# Side-chain replacements in a minibinder for a DUF4325 protein

A helical proline, its ring presenting a rigid nonpolar surface, marked the site studied here on a bacterial DUF4325 domain-containing protein. Around it lay loops and helices rich in serine and threonine.

Target sequence: MVIELKKYGDVLTSRPAGKEAFLTMSAYNLKDINEDEKIEIDFNGIKVLTPSWADEVVTKIAVRFKNVTLINTENSSVQATLKTLREYSDLKI

Starting 66-residue minibinder: SRRERVRRMLERLYVLYVQGEIKKFEEMLKRDAENSGSSRIKIAYEKYKKNPSSVFFYLNIFLWQL

In silico complex, binder last:
């Protein structure tokens, strides 16, 4: 399964918006998905990502599912956000 | 709330910085540090003045916290 973050916007900055995005994903994309299913989180098209938004979405997916891969993470704010979450939050991948 | 107001200020600063709008970033950072009453924004301004390249680290940490 591929989750395209750009469907939620190209500037992903607020924790409340992240919470809403995760609720939407849980209802439509992640409904009835086995924890062993392969999930790719696609950062293509993201111009700005903050740790607050990503912690509500990316961290939660990575904790819930066993087989998660992050793809197209070249953007500098995405790199900085992932580094922050790996150091200060529960992002293990 | 005060927490959400500070978060939105930091988000606007973050967006300006990442998009390369450095002149607008500096103007807004100085104004917000002087007027907001936020210790986080004041710290970001002090770090920026001392070493401009360090500010992005603090913006990331503060936004993670909020």
């Amino acid at each position: 399964m591929v989750i395209e973050l750009k469907k939620y916007g190209d500037v992903l900055t607020s924790r409340p918006a992240g919470k809403e995005a995760f609720l939407t994903m849980s209802a439509y994309n992640l409904k009835d998905i086995n924890e062993d299913e392969k999930i790719e989180i696609d950062f293509n098209g993201i111009k700005v990502l903050t740790p607050s938004w990503a912690d509500e979405v990316v961290t939660k997916i990575a904790v819930r599912f066993k087989n998660v891969t992050l793809i197209n993470t070249e953007n500098s704010s995405v790199q900085a956000t992932l580094k922050t979450l790996r150091e200060y939050s529960d992002l293990k991948i | 709330s005060r927490r959400e107001r500070v978060r939105r200020m930091l988000e606007r600063l973050y967006v300006l910085y990442v998009q390369g709008e450095i002149k607008k970033f500096e103007e807004m950072l100085k104004r917000d540090a002087e007027n907001s009453g936020s210790s986080r924004i004041k710290i970001a301004y002090e770090k920026y003045k001392k070493n401009p390249s360090s500010v992005f680290f603090y913006l990331n940490i503060f936004l993670w916290q909020l």

All structures were predicted, and every binding outcome was computed from their interfaces rather than measured.

In the starting model, binder helix 1 laid Glu11 against target Thr13 and Ser14, and Tyr14 along the target loop from Val48 to Thr50. Binder helix 4 brought Asn60 and Trp64 against the target proline, Pro51. Each variant was made from, and compared with, the current lead, meaning the best design up to that point.

## Glu11→Ser + Asn60→Val

If Glu11→Ser + Asn60→Val entered the binder, the prediction ran, binding would weaken. Glu11 had rested against target Thr13 and Ser14, and Asn60 against target Pro51 and Ala80. Serine shortened one side chain and valine removed the other's amide, but the variant could not be placed reliably, leaving the cause open. The starting design was kept.

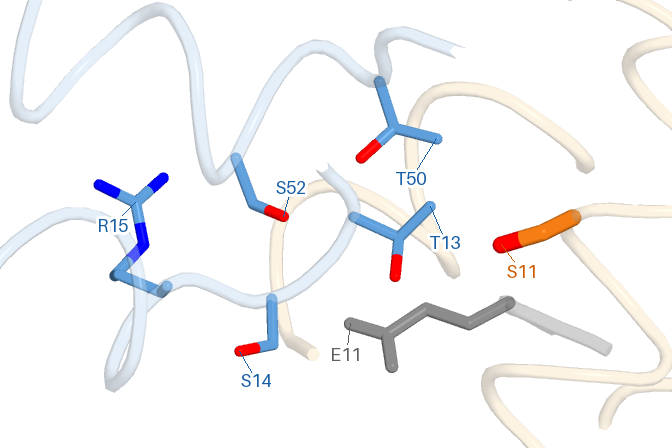
Binder Glu11→Ser near target Thr13 and Ser14, with the old side chain gray, the new one orange and target residues blue. In every panel, a dashed line is a polar contact in that particular model; some don't hold up in repeat predictions, and the text doesn't count them.

## Val15→Trp + Asn60→Trp

For Val15→Trp + Asn60→Trp, predicted binding went down. Binder Val15, in helix 1, had only grazed target Val11, Thr13 and Val48. Two bulky indoles may have crowded the interface, although no dependable complex emerged to show this. Neither was retained.

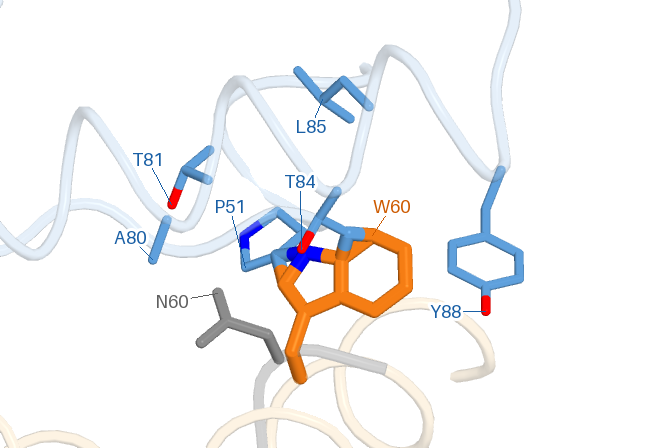
Binder Asn60→Trp near target Pro51, Ala80 and Thr84.

## Val18→Ala + Asn60→Gln

Modeling suggested that, upon Val18→Ala + Asn60→Gln, the binder gained a great deal of affinity. Gln60 kept the contacts with target Pro51 and Ala80, reached Thr84, and hydrogen-bonded to both Thr81 and Thr84. Its extra methylene plausibly brought the amide within range of these hydroxyls.

In helix 1, the smaller Ala18 still touched target Val48 but no longer Ser77. Meanwhile, binder Tyr14 gained a hydrogen bond to target Thr81, and binder Gln19 settled against Val48. The two replacements were not tested separately, and both entered the current lead.

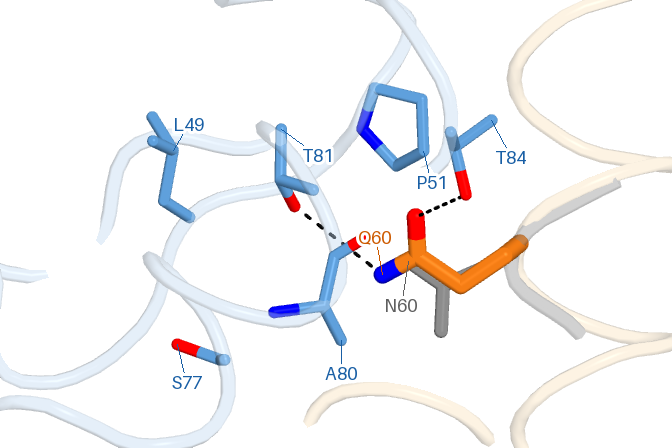
Binder Asn60→Gln near target Pro51, Thr81 and Thr84.

## Glu4→Ala + Gln60→Met

With the current lead as the baseline, Glu4→Ala + Gln60→Met sharply lowered predicted affinity. Binder Glu4, in helix 1, had made no lasting target contact, so suspicion fell on methionine, which lacked the amide that had bonded to target Thr81 and Thr84. The modeled geometry was too uncertain to confirm this, and the pair was dropped.

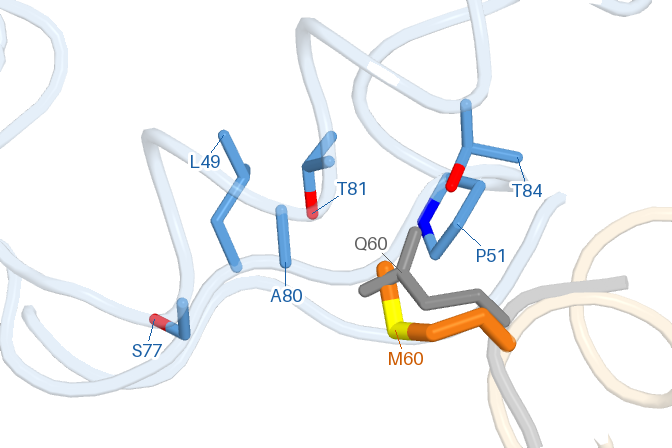
Binder Gln60→Met near target Ala80, Thr81 and Thr84.

## Tyr14→Thr + Leu66→Val

Binding after Tyr14→Thr + Leu66→Val was predicted to be greatly reduced. Tyr14 had covered target Val48 through Pro51 and hydrogen-bonded to Thr81 and the Leu49 backbone, a span probably beyond threonine. Leu66, at the binder's tail, had made a backbone hydrogen bond to target Arg15. The variant found no convincing position on the target and was set aside.

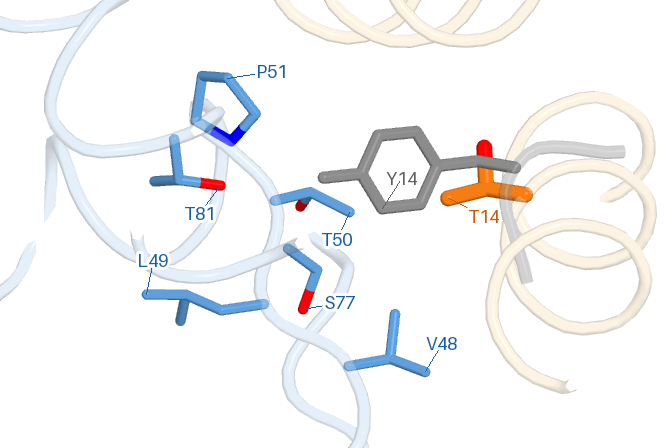
Binder Tyr14→Thr near target Leu49, Thr50 and Thr81.

## Val15→Trp + Gln60→Phe

Following Val15→Trp + Gln60→Phe, the target was expected to be bound far worse than by the current lead, which stood. Phenylalanine offered no equivalent of glutamine's hydrogen bonds to the target threonines, while tryptophan added bulk beside target Val48. Either could have interfered, and the new contacts remained unresolved.

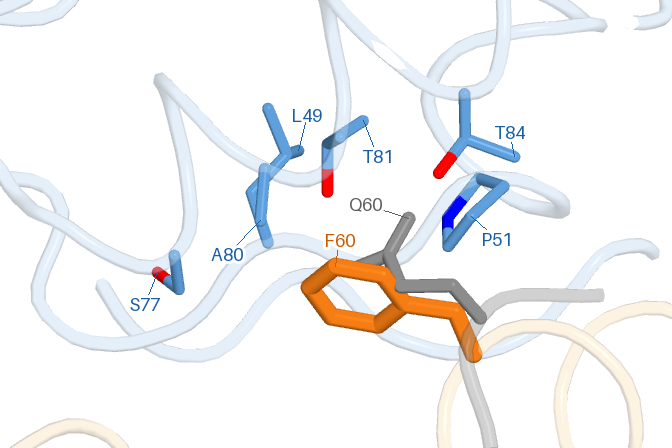
Binder Gln60→Phe near target Pro51, Thr81 and Thr84.

## Gln19→Leu + Glu26→Ala

When Gln19→Leu + Glu26→Ala was introduced, predicted binding improved. Leu19, in helix 1, lay against target Val48 as glutamine had, and binder Val15 now joined it. A hydrocarbon side chain probably suited that valine better than an amide did. Binder position 26, in helix 2, made no persistent target contact before or after, though an indirect contribution remained possible. Both replacements were carried forward.

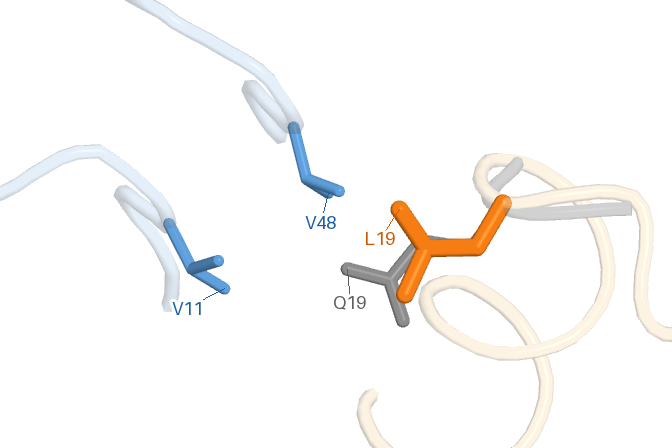
Binder Gln19→Leu near target Val11 and Val48.

## Glu11→Asp + Tyr14→Phe

For Glu11→Asp + Tyr14→Phe, computed binding went down steeply. Glu11 had hydrogen-bonded to the backbone of target Ser14, which the shorter aspartate might not reach. Phenylalanine kept the ring of Tyr14 but lacked the hydroxyl for bonding to target Leu49 and Thr81. No trustworthy arrangement was available to distinguish these explanations, and both seemingly conservative replacements were discarded.

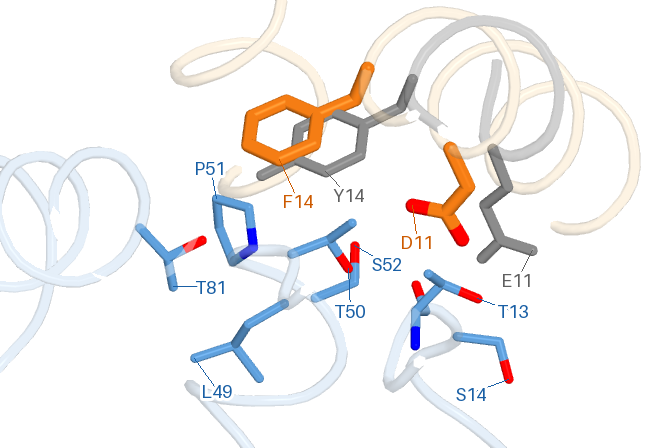
Binder Glu11→Asp + Tyr14→Phe near target Ser14, Leu49 and Thr81.

## Glu11→Gln + Leu19→Val

Modeling suggested that, upon Glu11→Gln + Leu19→Val, the binder lost affinity. Gln11 stayed against target Thr13 and Ser14, its hydrogen bond moving from the backbone of Ser14 to that of Thr13. The shorter Val19 scarcely reached target Val48, and binder Val15 lost its hold there too. This thinner nonpolar cover may have outweighed a new backbone hydrogen bond from binder Leu63 to target Ser52. The current lead was kept.

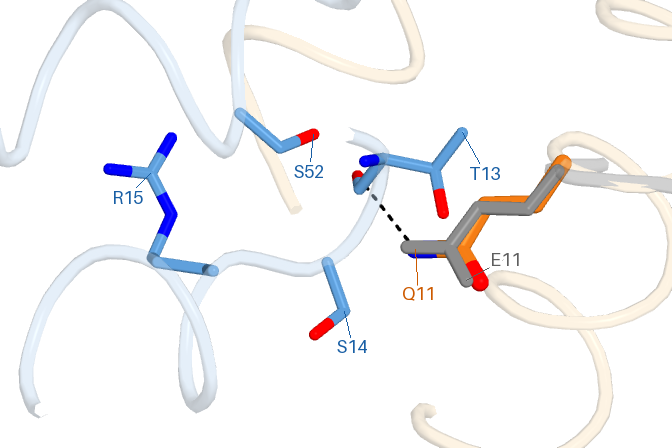
Binder Glu11→Gln near target Thr13 and Ser14.

## Tyr14→Thr + Phe56→Val

Relative to the current lead, Tyr14→Thr + Phe56→Val greatly lowered modeled affinity and was not adopted. Thr14 merely brushed target Thr50, with neither of tyrosine's hydrogen bonds. In helix 4, Val56 hardly met target Ala80, where phenylalanine had rested. Binder Gln60 also lost its bond to target Thr84, and binder Arg7 its contact with target Pro16, suggesting that the smaller side chains unsettled the wider interface.

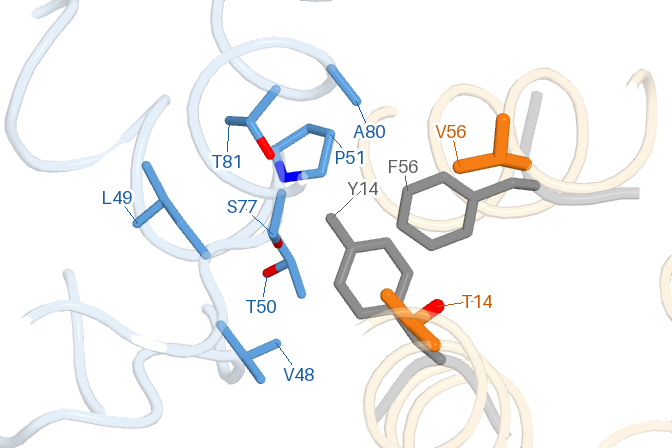
Binder Tyr14→Thr + Phe56→Val near target Thr50 and Ala80.

## Glu4→Gln + Leu66→Phe

Binding after Glu4→Gln + Leu66→Phe was, by prediction, essentially unchanged. Binder position 4 still had no regular partner, and Phe66 preserved the bond to target Arg15, presumably because it depended on the binder's backbone. A few contacts elsewhere lapsed, including binder Leu63 with target Thr50, at no evident net cost. The current lead stayed as it was.

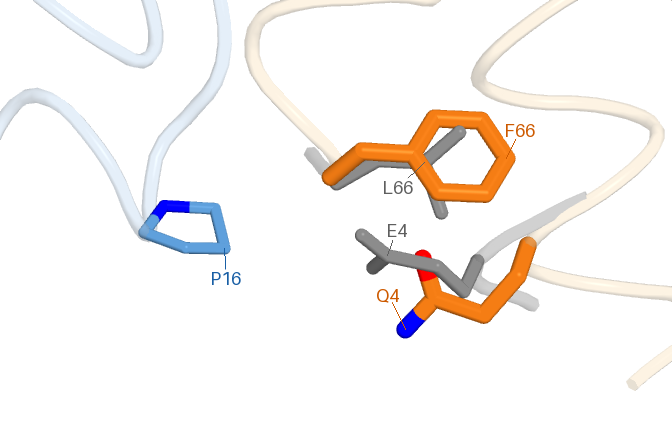
Binder Glu4→Gln + Leu66→Phe, with target Pro16 shown.

## Trp64→Leu + Leu66→Phe

Following Trp64→Leu + Leu66→Phe, the target was expected to be bound better than by the current lead. Leu64, in helix 4, kept tryptophan's contacts with target Pro51, Asp55 and Tyr88, but gave up Thr84 and a hydrogen bond to Ser89. Both replaced positions retained their backbone bonds to target Arg15.

Since Phe66 had also appeared in the preceding neutral variant, Leu64 was the likelier contributor. Leucine generally favors helices, but the contacts themselves did not explain the gain. This variant became the current lead.

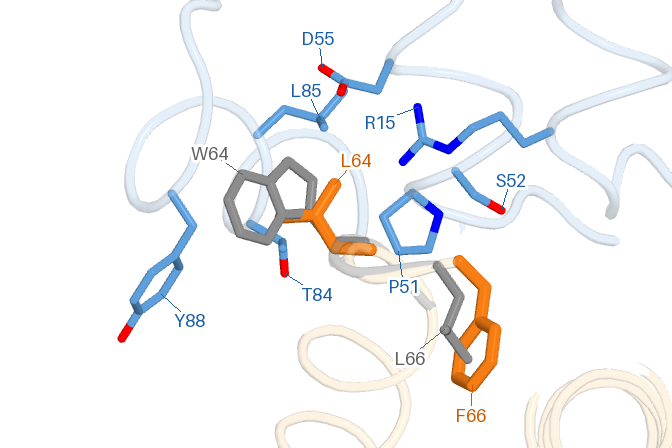
Binder Trp64→Leu + Leu66→Phe near target Arg15, Pro51, Asp55 and Tyr88.

## Glu11→Tyr + Gln60→Ile

If the binder carried Glu11→Tyr + Gln60→Ile, the calculation indicated, binding would weaken severely. Glu11 by now only skimmed target Thr13 and Ser14, whereas Gln60 still bonded to target Thr81 and Thr84. Exchanging its amide for a branched hydrocarbon seemed the more probable cause, though no clear binding mode emerged. Neither replacement was kept.

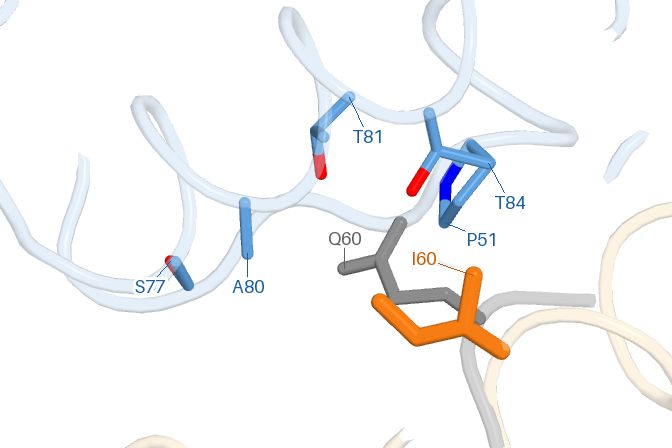
Binder Gln60→Ile near target Pro51, Thr81 and Thr84.

## Leu19→Phe + Phe66→Ile

For Leu19→Phe + Phe66→Ile, predicted binding went down. Phe19 extended beyond target Val48 to Val11 and Lys47, but binder Val15 parted from Val48, and binder Phe56 from target Ser77. Ile66 lost the backbone bond to target Arg15. The ring's wider reach apparently did not repay these losses, and the current lead stood.

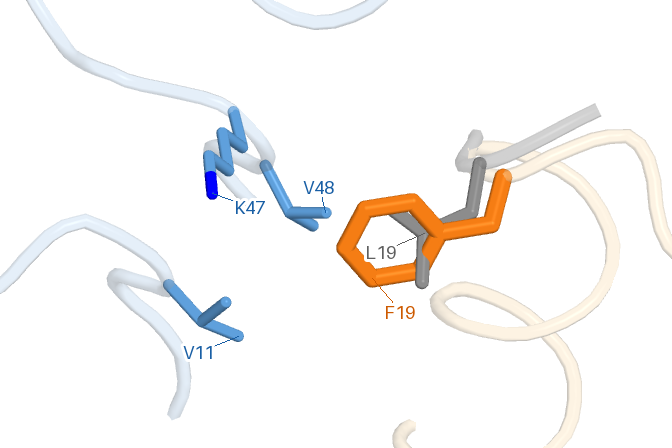
Binder Leu19→Phe near target Val11, Lys47 and Val48.

## Glu11→Tyr + Phe66→Gln

Modeling suggested that, upon Glu11→Tyr + Phe66→Gln, the binder lost affinity. Unlike the loosely engaged glutamate, Tyr11 lay against target Thr13, Ser14, Thr50 and Ser52, hydrogen-bonding to the last. Gln66 kept the backbone bond to target Arg15, binder Leu63 gained one to Ser52, and binder Leu64 reached target Thr84. These richer contacts left the decline unexplained, and the variant was set aside.

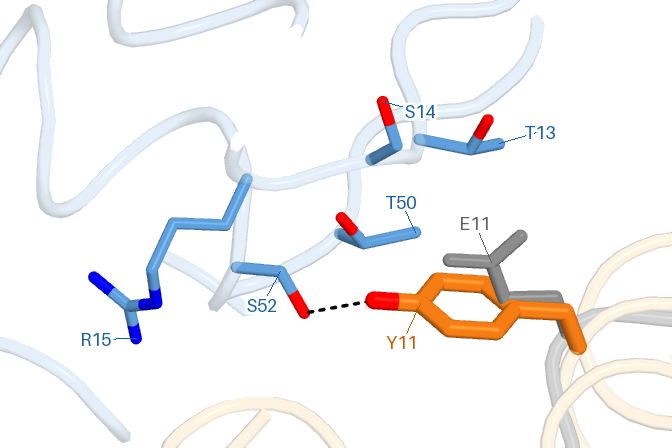
Binder Glu11→Tyr near target Thr13, Ser14, Thr50 and Ser52.

## Gln60→Met + Leu63→Phe

With the current lead as the baseline, Gln60→Met + Leu63→Phe greatly lowered computed affinity. Met60 fitted against target Pro51, Ala80, Thr81 and Thr84 but made no hydrogen bonds. In helix 4, Phe63 met target Thr50 instead of Pro51 and bonded through its backbone to Ser52. Binder Tyr14 lost both its Pro51 contact and its Thr81 bond. Filling the space apparently could not substitute for the polar network, and the pair was discarded.

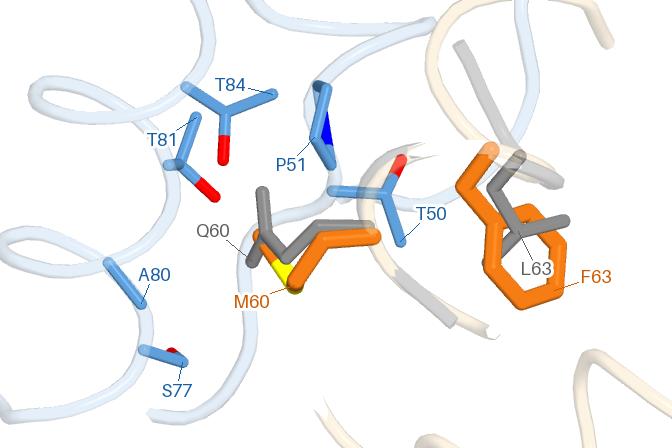
Binder Gln60→Met + Leu63→Phe near target Thr50, Pro51, Thr81 and Thr84.

## Tyr14→His + Phe56→His

Binding after Tyr14→His + Phe56→His was predicted to be much reduced. Of tyrosine's target partners, His14 kept only Thr50, and both hydrogen bonds vanished. His56 left target Ser77 and only grazed Ala80. The smaller, more polar rings probably covered these surfaces poorly, and neither was retained.

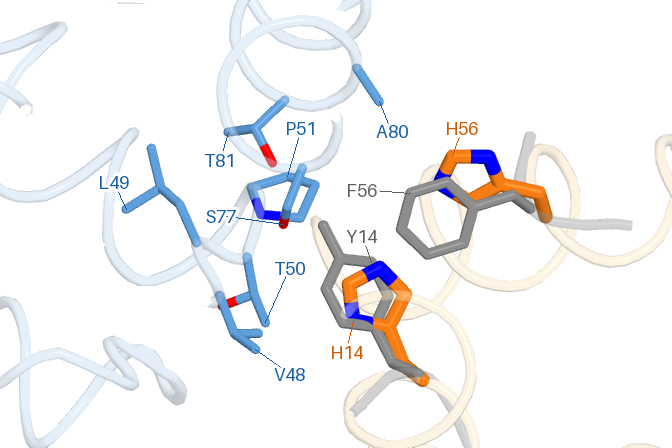
Binder Tyr14→His + Phe56→His near target Thr50, Ser77 and Ala80.

## The resulting design

The best design carried Val18→Ala + Gln19→Leu + Glu26→Ala + Asn60→Gln + Trp64→Leu + Leu66→Phe. Its interface was modeled with confidence, and its predicted binding was far better than that of the starting design.

Final sequence: SRRERVRRMLERLYVLYALGEIKKFAEMLKRDAENSGSSRIKIAYEKYKKNPSSVFFYLQIFLLQF

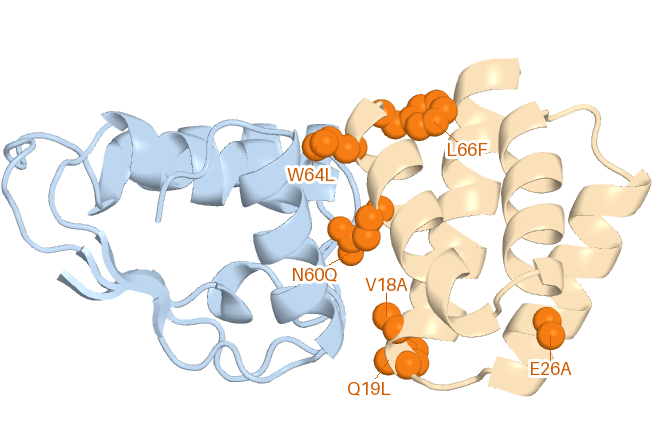
The final complex, with the target pale blue, the binder pale orange and side chains that differ from the start as orange spheres.

## What the predictions favored

Above all, the predictions favored two binder side chains that combined packing around target Pro51 with hydrogen bonding. Tyrosine at position 14 linked the target's Leu49 backbone to Thr81, and glutamine at position 60 engaged target Thr81 and Thr84. Every variant that removed either fared far worse, although each also carried a second replacement.

Around this polar center, the models favored nonpolar binder side chains: Val15, Ala18 and Leu19 around target Val48, Phe56 over target Ser77 and Ala80, Phe57 and Ile61 against target Tyr88, and Leu63 and Leu64 on Pro51. Binder positions 64 and 66 held target Arg15 through their backbones, with leucine or phenylalanine serving at 66.

The binder choices to avoid, judging from these paired replacements, were shorter or hydroxyl-free side chains at 14, hydrophobic ones at 60, tryptophan at 15, valine or phenylalanine at 19, and smaller residues at 56. No variant replacing Glu11 improved the prediction, even when it added contacts. Reaching the target's polar groups with suitable partners appeared to matter more than touching more of its surface.